# A helical minibinder on the surface of a DNA repair methyltransferase

The surface covered by this binder was a patch of helices and neighbouring loops, where aromatic and aliphatic side chains lay beside polar and charged ones. It belonged to a methylated-DNA--protein-cysteine methyltransferase from Bacteroidota, which the 64-residue minibinder met with two helices. Every structure and binding outcome described here was computed rather than measured.

Target sequence: MKGSKPHKTSLKKVLPSGQPENDFFNQVWDIVRQVPKGRVTSYGAIAAALGVKSGARMVGWAMNSSHGQTPTVPAHRVVNRLGQLSGKNHFPSPTRMQELLEKEKIRVINDQIIDFEKHFWDPLKEL

Starting binder sequence: MLEEVLEEFREILDKITNRMYEILDELEDYGGVDKEAVEEAFVKIMFRLSQIEEELEEEVEEEQ

A model of the two together, with the target as the first chain:
Amino acid sequence: MKGSKPHKTSLKKVLPSGQPENDFFNQVWDIVRQVPKGRVTSYGAIAAALGVKSGARMVGWAMNSSHGQTPTVPAHRVVNRLGQLSGKNHFPSPTRMQELLEKEKIRVINDQIIDFEKHFWDPLKEL
Amino acid sequence: MLEEVLEEFREILDKITNRMYEILDELEDYGGVDKEAVEEAFVKIMFRLSQIEEELEEEVEEEQ
């Protein structure tokens, strides 16, 4: 299955404002708000959905800035490509990200989502 | 080869990102520093470097 083709997207294309990083961050947060309860996605999958081939790094920065945004951004639903809770230190406590995931019936052991593939939500396929 | 330059650039970006995160974590322990301003500056720097990475990717694709 071949979903979208990211080769036409550019970080420059997110510029309706004078601060292009703000426009990119808002697009990342809007995708994350759409991740269903009980599902997770990855930094790379979000970047691919925005058509930014090497954008996983910038998605990580956007997620670190997501806490406190309105409407709420469910940052706990974004993990790395291996299903690891690499963003946990940006939550109010070292265990908060895992607690939020477990409330959604997603098991986490040693910062690793169990059955990651079962919970994975790919925005290219599901939006 | 341009592909090798791109890969080295990505490695540099990863190292910079890791060091920037370490600095921000350390600044939480220092109450007199404007951590939000430092983070904002880091984000702008990384956004600019990611634009350069994208340009290099396009040049690699054009040579293939």

Each step made one mutation in the parent sequence, meaning the best design up to that point. Mutations were always in the binder, and the target's residues are identified as such.

## The patch around target M58 and its rim

Step 1 made S50T in helix 2, where the serine rested against target M58. In this model, the mutation appeared to leave the binder better at binding the target, and it was carried forward. The threonine kept that contact and also reached target L11. Its extra methyl group probably added nonpolar contact without sacrificing the hydroxyl.

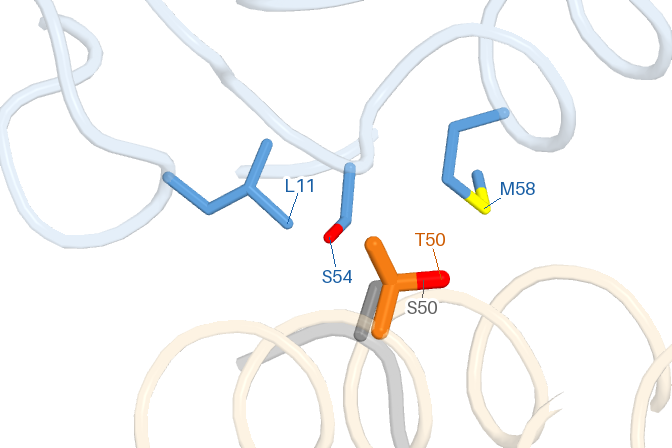
S50T, with the old side chain in gray, the new one in orange, and target L11, S54 and M58 in blue. In every panel, a dashed line is a polar contact in that particular model; the text counts only contacts that most of the models share.

Step 2, E54L, replaced a helix 2 glutamate that only grazed target S10, L11, V52 and K53. Compared with the parent sequence, the binder carrying E54L showed a large loss of predicted affinity. The leucine settled against target V52 and S54, contacts that did not explain the loss.

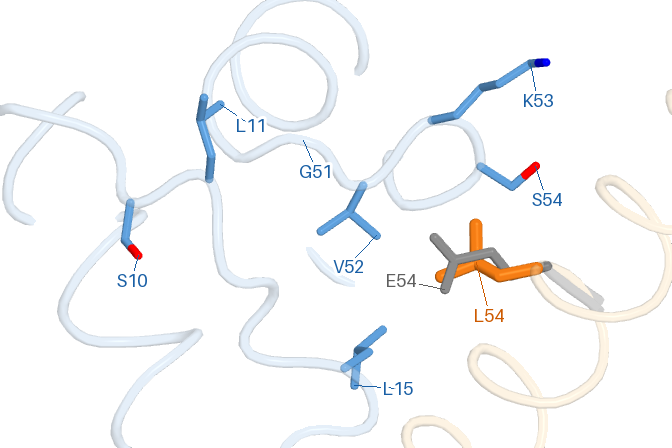
E54L beside target S10, L11, L15 and the G51 to S54 loop.

Step 3 made F47N in helix 2, where the phenylalanine lay among target L11, P20, E21, F24 and M58. Against the parent sequence, the computed outcome was strongly negative for binding. The asparagine hydrogen-bonded to target E21 and still touched target M58, but its other contacts vanished and the binder shifted. A small polar amide probably could not fill this largely hydrophobic site.

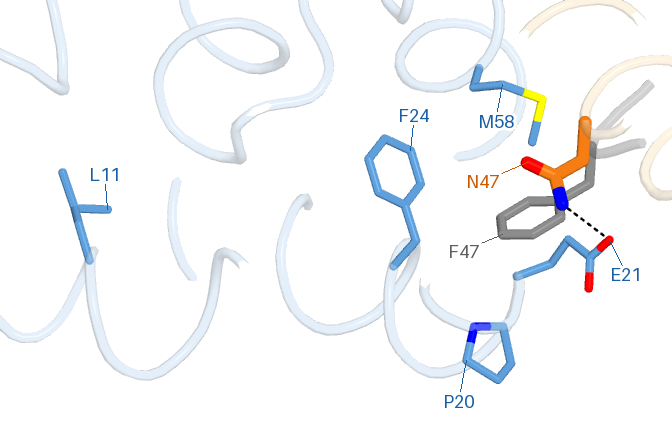
F47N among target L11, P20, E21, F24 and M58.

## The flanks of target R57

Step 4, L13F, enlarged a helix 1 leucine that leaned on target R57. Engineered into the parent sequence, the mutation was predicted to loosen binding greatly. The phenylalanine still met target R57, and binder M46 gained target M58, but binder T17 lost target W61 and binder T50 lost target M58. The bulkier ring may have disturbed the seating of both helices.

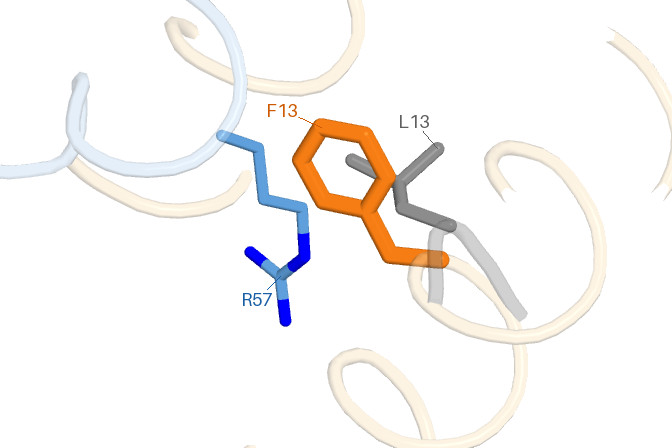
L13F next to target R57.

Step 5 made E53Q in helix 2, where the glutamate touched target S54 and formed a salt bridge with target R57. The predicted effect was that binding became much weaker. The binder could no longer be placed reliably, so there were no new contacts to interpret. Losing the charge pair may have contributed, although one substitution could not establish that the charge was required.

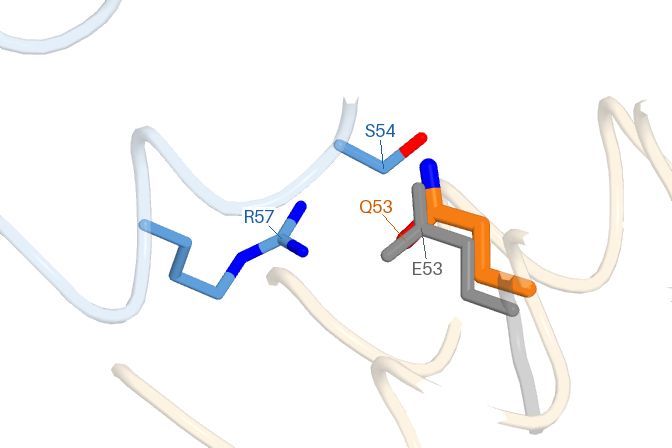
E53Q with target S54 and R57.

Step 6, T17R, changed a helix 1 threonine lying against target R57 and W61. In this model, the mutation appeared to leave the binder far worse at binding, and no trustworthy arrangement of the complex emerged. A long, positive side chain would plausibly crowd this spot and repel the target's arginine.

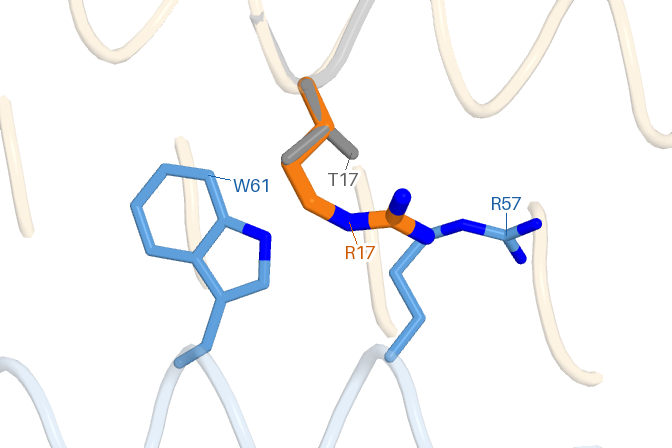
T17R laid onto the earlier design's pose, beside target R57 and W61.

## Aromatic contacts at target F24 and W61

Step 7 made F47W, returning to the phenylalanine surrounded by target L11, P20, E21, F24 and M58. Compared with the parent sequence, this binder showed a gain in predicted affinity, and F47W joined S50T in the parent. The tryptophan touched the same residues. Its larger ring probably covered them more fully, consistent with the poor showing of asparagine here.

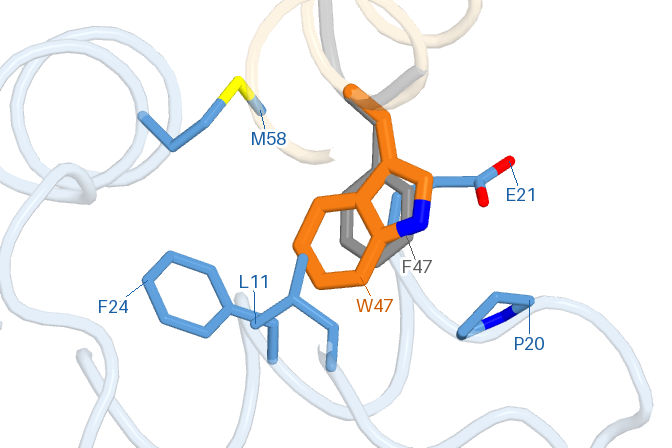
F47W among target L11, P20, E21, F24 and M58.

Step 8, Y21F, removed the hydroxyl from a helix 1 tyrosine that lay against target W61 and hydrogen-bonded to target N64. The computed outcome was essentially flat for binding, so the parent kept its tyrosine. The phenylalanine contacted target W61, N64 and H90, suggesting that the hydrogen bond was either dispensable or offset by the ring's new contacts.

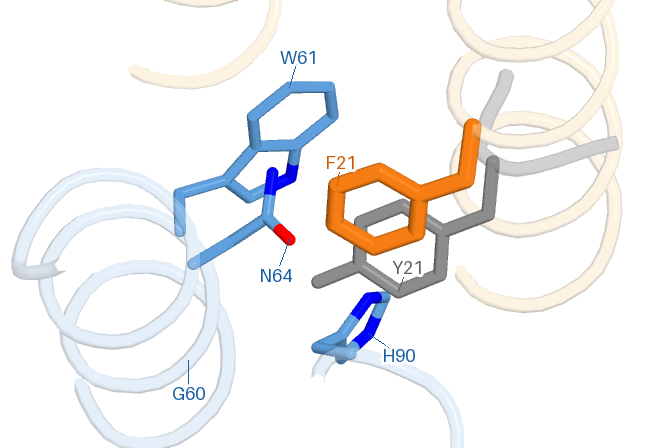
Y21F with target G60, W61, N64 and H90.

## The stretch from target S54 to W61

Step 9 made D14S in helix 1, where the aspartate formed a salt bridge with target R57. Introduced into the parent sequence, the mutation roughly preserved modelled binding and was not adopted. The serine hydrogen-bonded to the same arginine. Elsewhere, binder E36 reached target K12, and binder E39 traded its hydrogen bond with target S65 for one with target T9. These contacts may together have made up for the salt bridge.

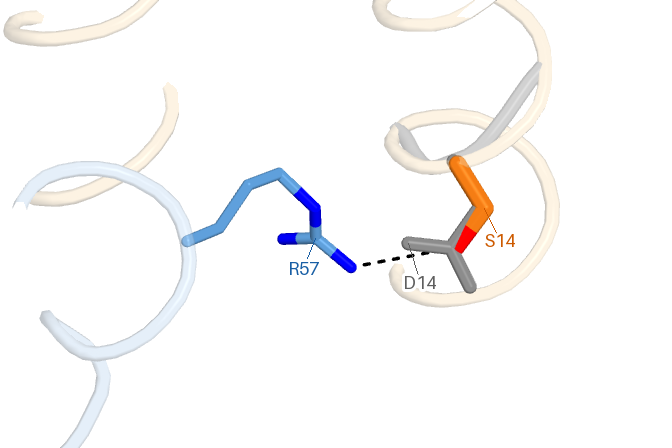
D14S beside target R57, with the old binder laid onto the new pose.

Step 10, T17N, revisited the helix 1 threonine, which in this parent touched target W61. The predicted effect was stronger binding, and T17N was carried forward with S50T and F47W. The asparagine lay against target R57 and hydrogen-bonded to target W61. Binder E39 gained contact with target W61 but lost its hydrogen bond to target S65, binder M46 left target W61, and binder E53 gained a hydrogen bond to target S54. A compact, neutral amide probably suited the space beside the indole, though the surrounding adjustments may also have helped.

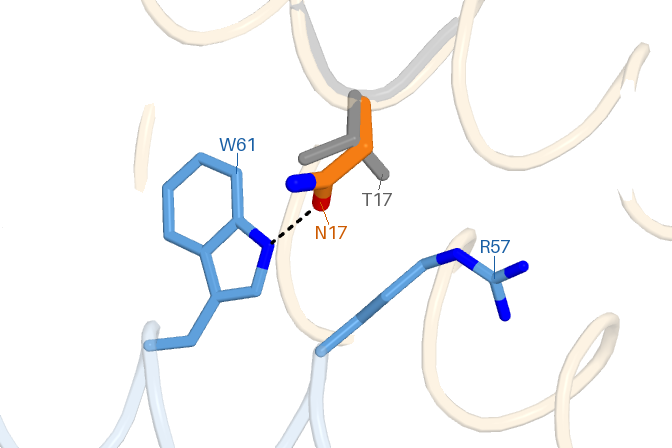
T17N beside target R57 and W61, with the old binder laid onto the new pose.

Step 11 made M46V, shortening a helix 2 methionine that touched target R57. In this model, the binder appeared no better or worse at binding, and the methionine stayed. The valine met target M58 and W61 instead. Binder E54 gained a hydrogen bond to the backbone of target S54, while binder E53 lost its bond to that serine and binder T50 lost target M58. The gains and losses seemed to cancel.

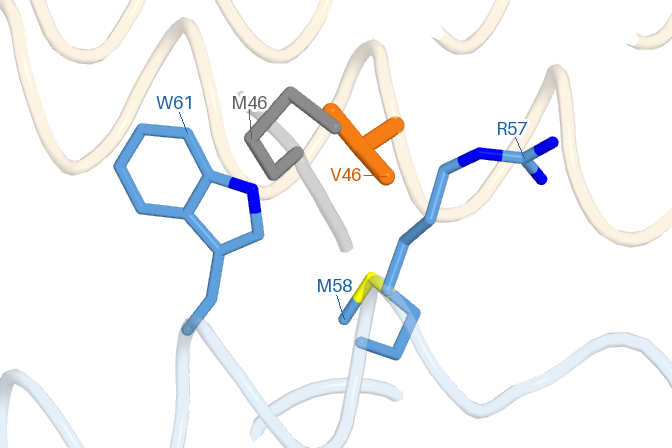
M46V with target R57, M58 and W61.

Step 12, E53N, replaced the helix 2 glutamate that now hydrogen-bonded to target S54 as well as pairing with target R57. Compared with the parent sequence, this binder showed little change in predicted affinity and was set aside. The asparagine kept the hydrogen bond but lost the salt bridge. Binder E54 gained contact with target K53 and hydrogen bonds to target S54, while binder E57 lost its own bond to that serine. A negative charge at position 53 was therefore apparently not essential. Why glutamine had fared so much worse was unclear, although it had been tried in a different parent.

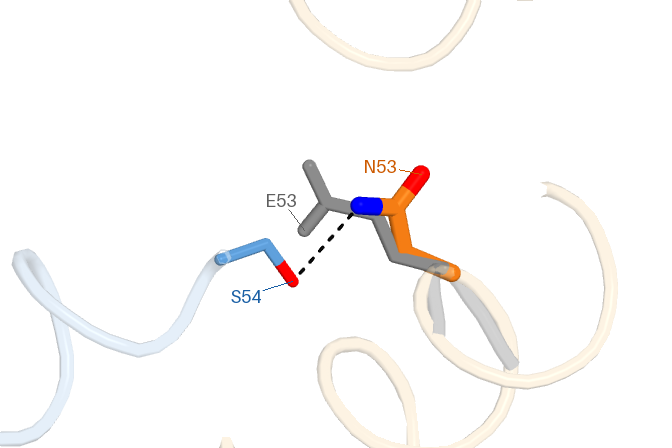
E53N beside target S54, with the old binder laid onto the new pose.

Step 13 made N17Y, exchanging the helix 1 asparagine that touched target R57 and hydrogen-bonded to target W61. Against the parent sequence, the computed outcome was negative for binding. The tyrosine contacted both residues and hydrogen-bonded to the backbone of target R57. Binder Y21, E39 and M46 made new interactions with target W61, while binder E53 lost its hydrogen bond to target S54. Accommodating the large ring may have cost more than these added contacts returned.

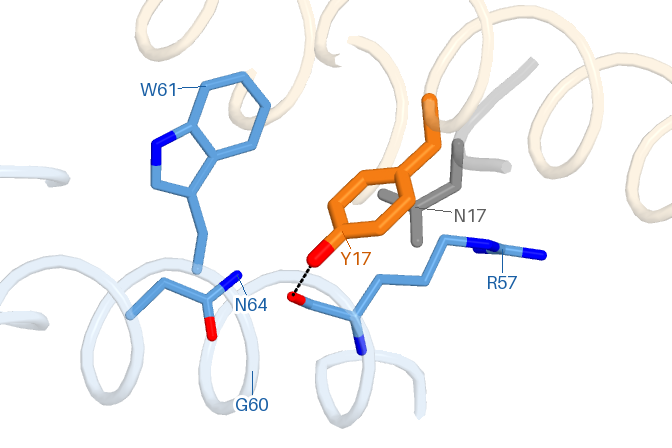
N17Y with target R57, G60, W61 and N64.

Step 14, F42Y, added a hydroxyl to a helix 2 phenylalanine that rested on target W61. Built into the parent sequence, the mutation was predicted to preserve binding, and it was not retained. The ring still met target W61. Binder M46 took over from binder T50 at target M58, and binder E54 engaged target K53 and S54 as binder E53 lost its hydrogen bond there. The hydroxyl found no target partner, which may be why it added nothing.

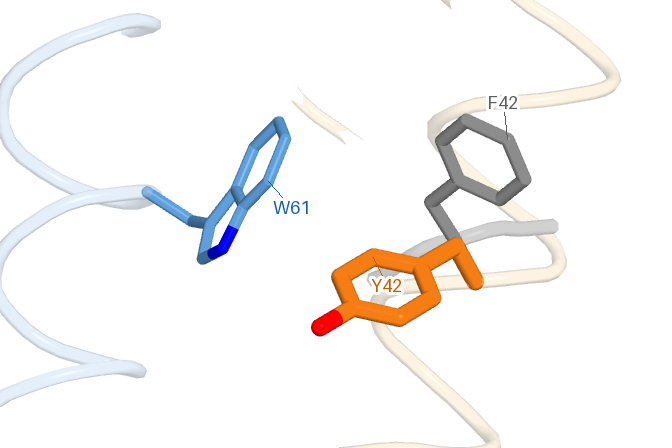
F42Y next to target W61.

## The target's loop and N-terminal edge

Step 15 made E55R, reversing the charge of a helix 2 residue with no consistent contact with the target. Predicted binding became neither stronger nor weaker, and the parent was unchanged. The arginine also found no lasting partner, so the position probably lay outside the working interface.

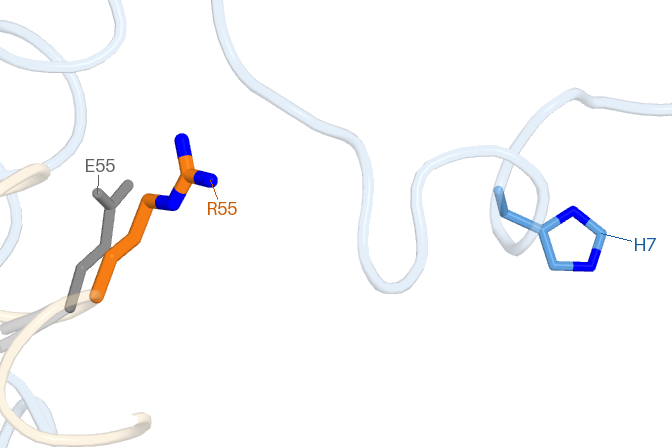
E55R with target H7.

Step 16, E53K, reversed the charge of the helix 2 glutamate that bonded to target S54 and R57. In this model, the mutation appeared to leave the binder far worse at binding, with no dependable placement on the target. The likely reason was repulsion between the lysine and target R57. Unlike position 55, this one had a charged partner directly opposite.

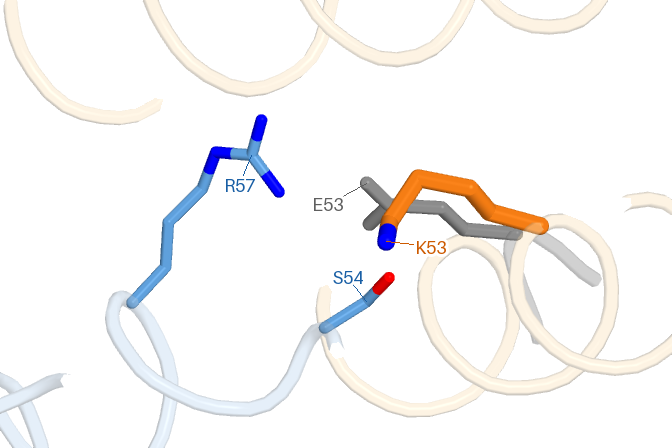
E53K laid onto the earlier design's pose, beside target S54 and R57.

Step 17 made Q51V in helix 2, where the parent's glutamine had no persistent target contact. Compared with the parent sequence, this binder showed essentially no change in predicted affinity, and the glutamine stayed. The valine did not engage the target either, so its nonpolar surface presumably went unused.

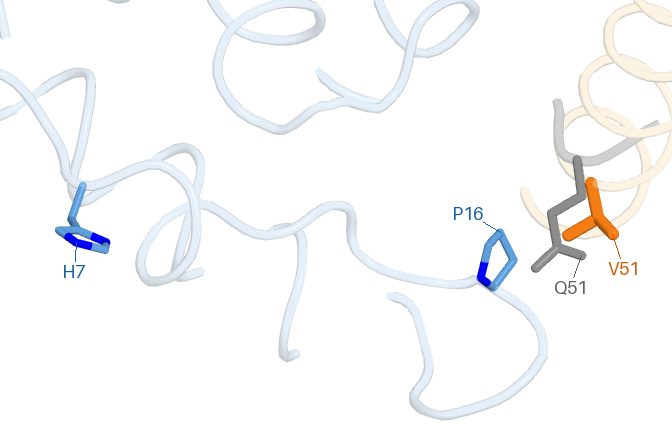
Q51V with target H7 and P16.

Step 18, E54M, replaced the helix 2 glutamate that in this parent lay against target V52. The computed outcome was about flat for binding, and the mutation was not kept. The methionine held the same contact. Its flexible, unbranched chain may have fitted the loop more easily than leucine had, but the parents differed, and the contacts did not settle the question.

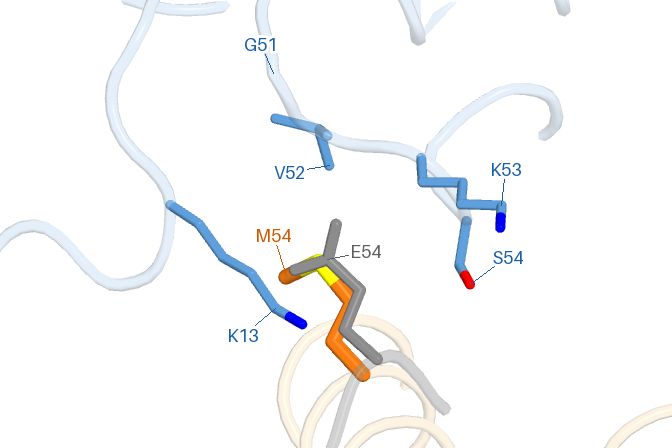
E54M beside target K13 and the G51 to S54 loop.

## The interface as a whole

The best design carried S50T, F47W and T17N. Its predicted binding was far better than that of the starting binder, and its interface was modelled with confidence.

Final binder sequence: MLEEVLEEFREILDKINNRMYEILDELEDYGGVDKEAVEEAFVKIMWRLTQIEEELEEEVEEEQ

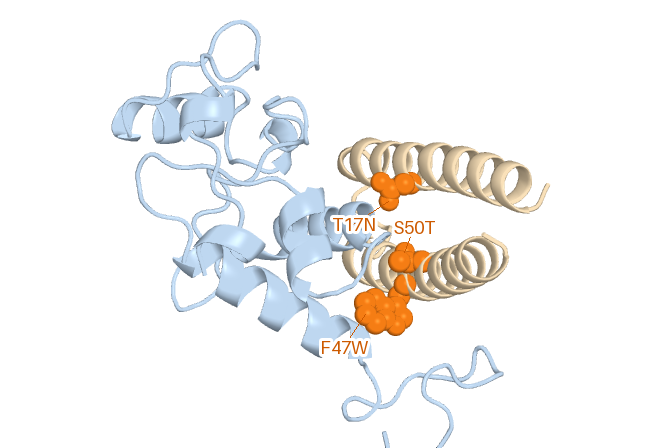
The whole final complex, with the target in pale blue, the binder in pale orange, and the side chains changed by T17N, F47W and S50T as orange spheres.

The predictions favored a binder that covered both the hydrophobic patch around target F24 and M58 and the helical face bearing target R57 and W61. On the patch, they preferred a large aromatic at binder position 47, with tryptophan the best tried, and threonine over serine at 50. On the helical face, they preferred a compact, neutral hydrogen-bonding residue at 17 and leucine over phenylalanine at 13. Binder M20, Y21, L24, F42 and V43 surrounded target W61, and either phenylalanine or tyrosine served at 21 and 42.

Binder D14 and E53 paired with target R57, although each could separately give way to a short polar residue, serine at 14 or asparagine at 53. Binder positions 46, 51 and 55 tolerated the substitutions tried, and 54 accepted methionine. The predictions argued against a small polar residue at 47, bulky rings at 13 or 17, glutamine at 53, leucine at 54, and positive side chains facing target R57 from 17 or 53.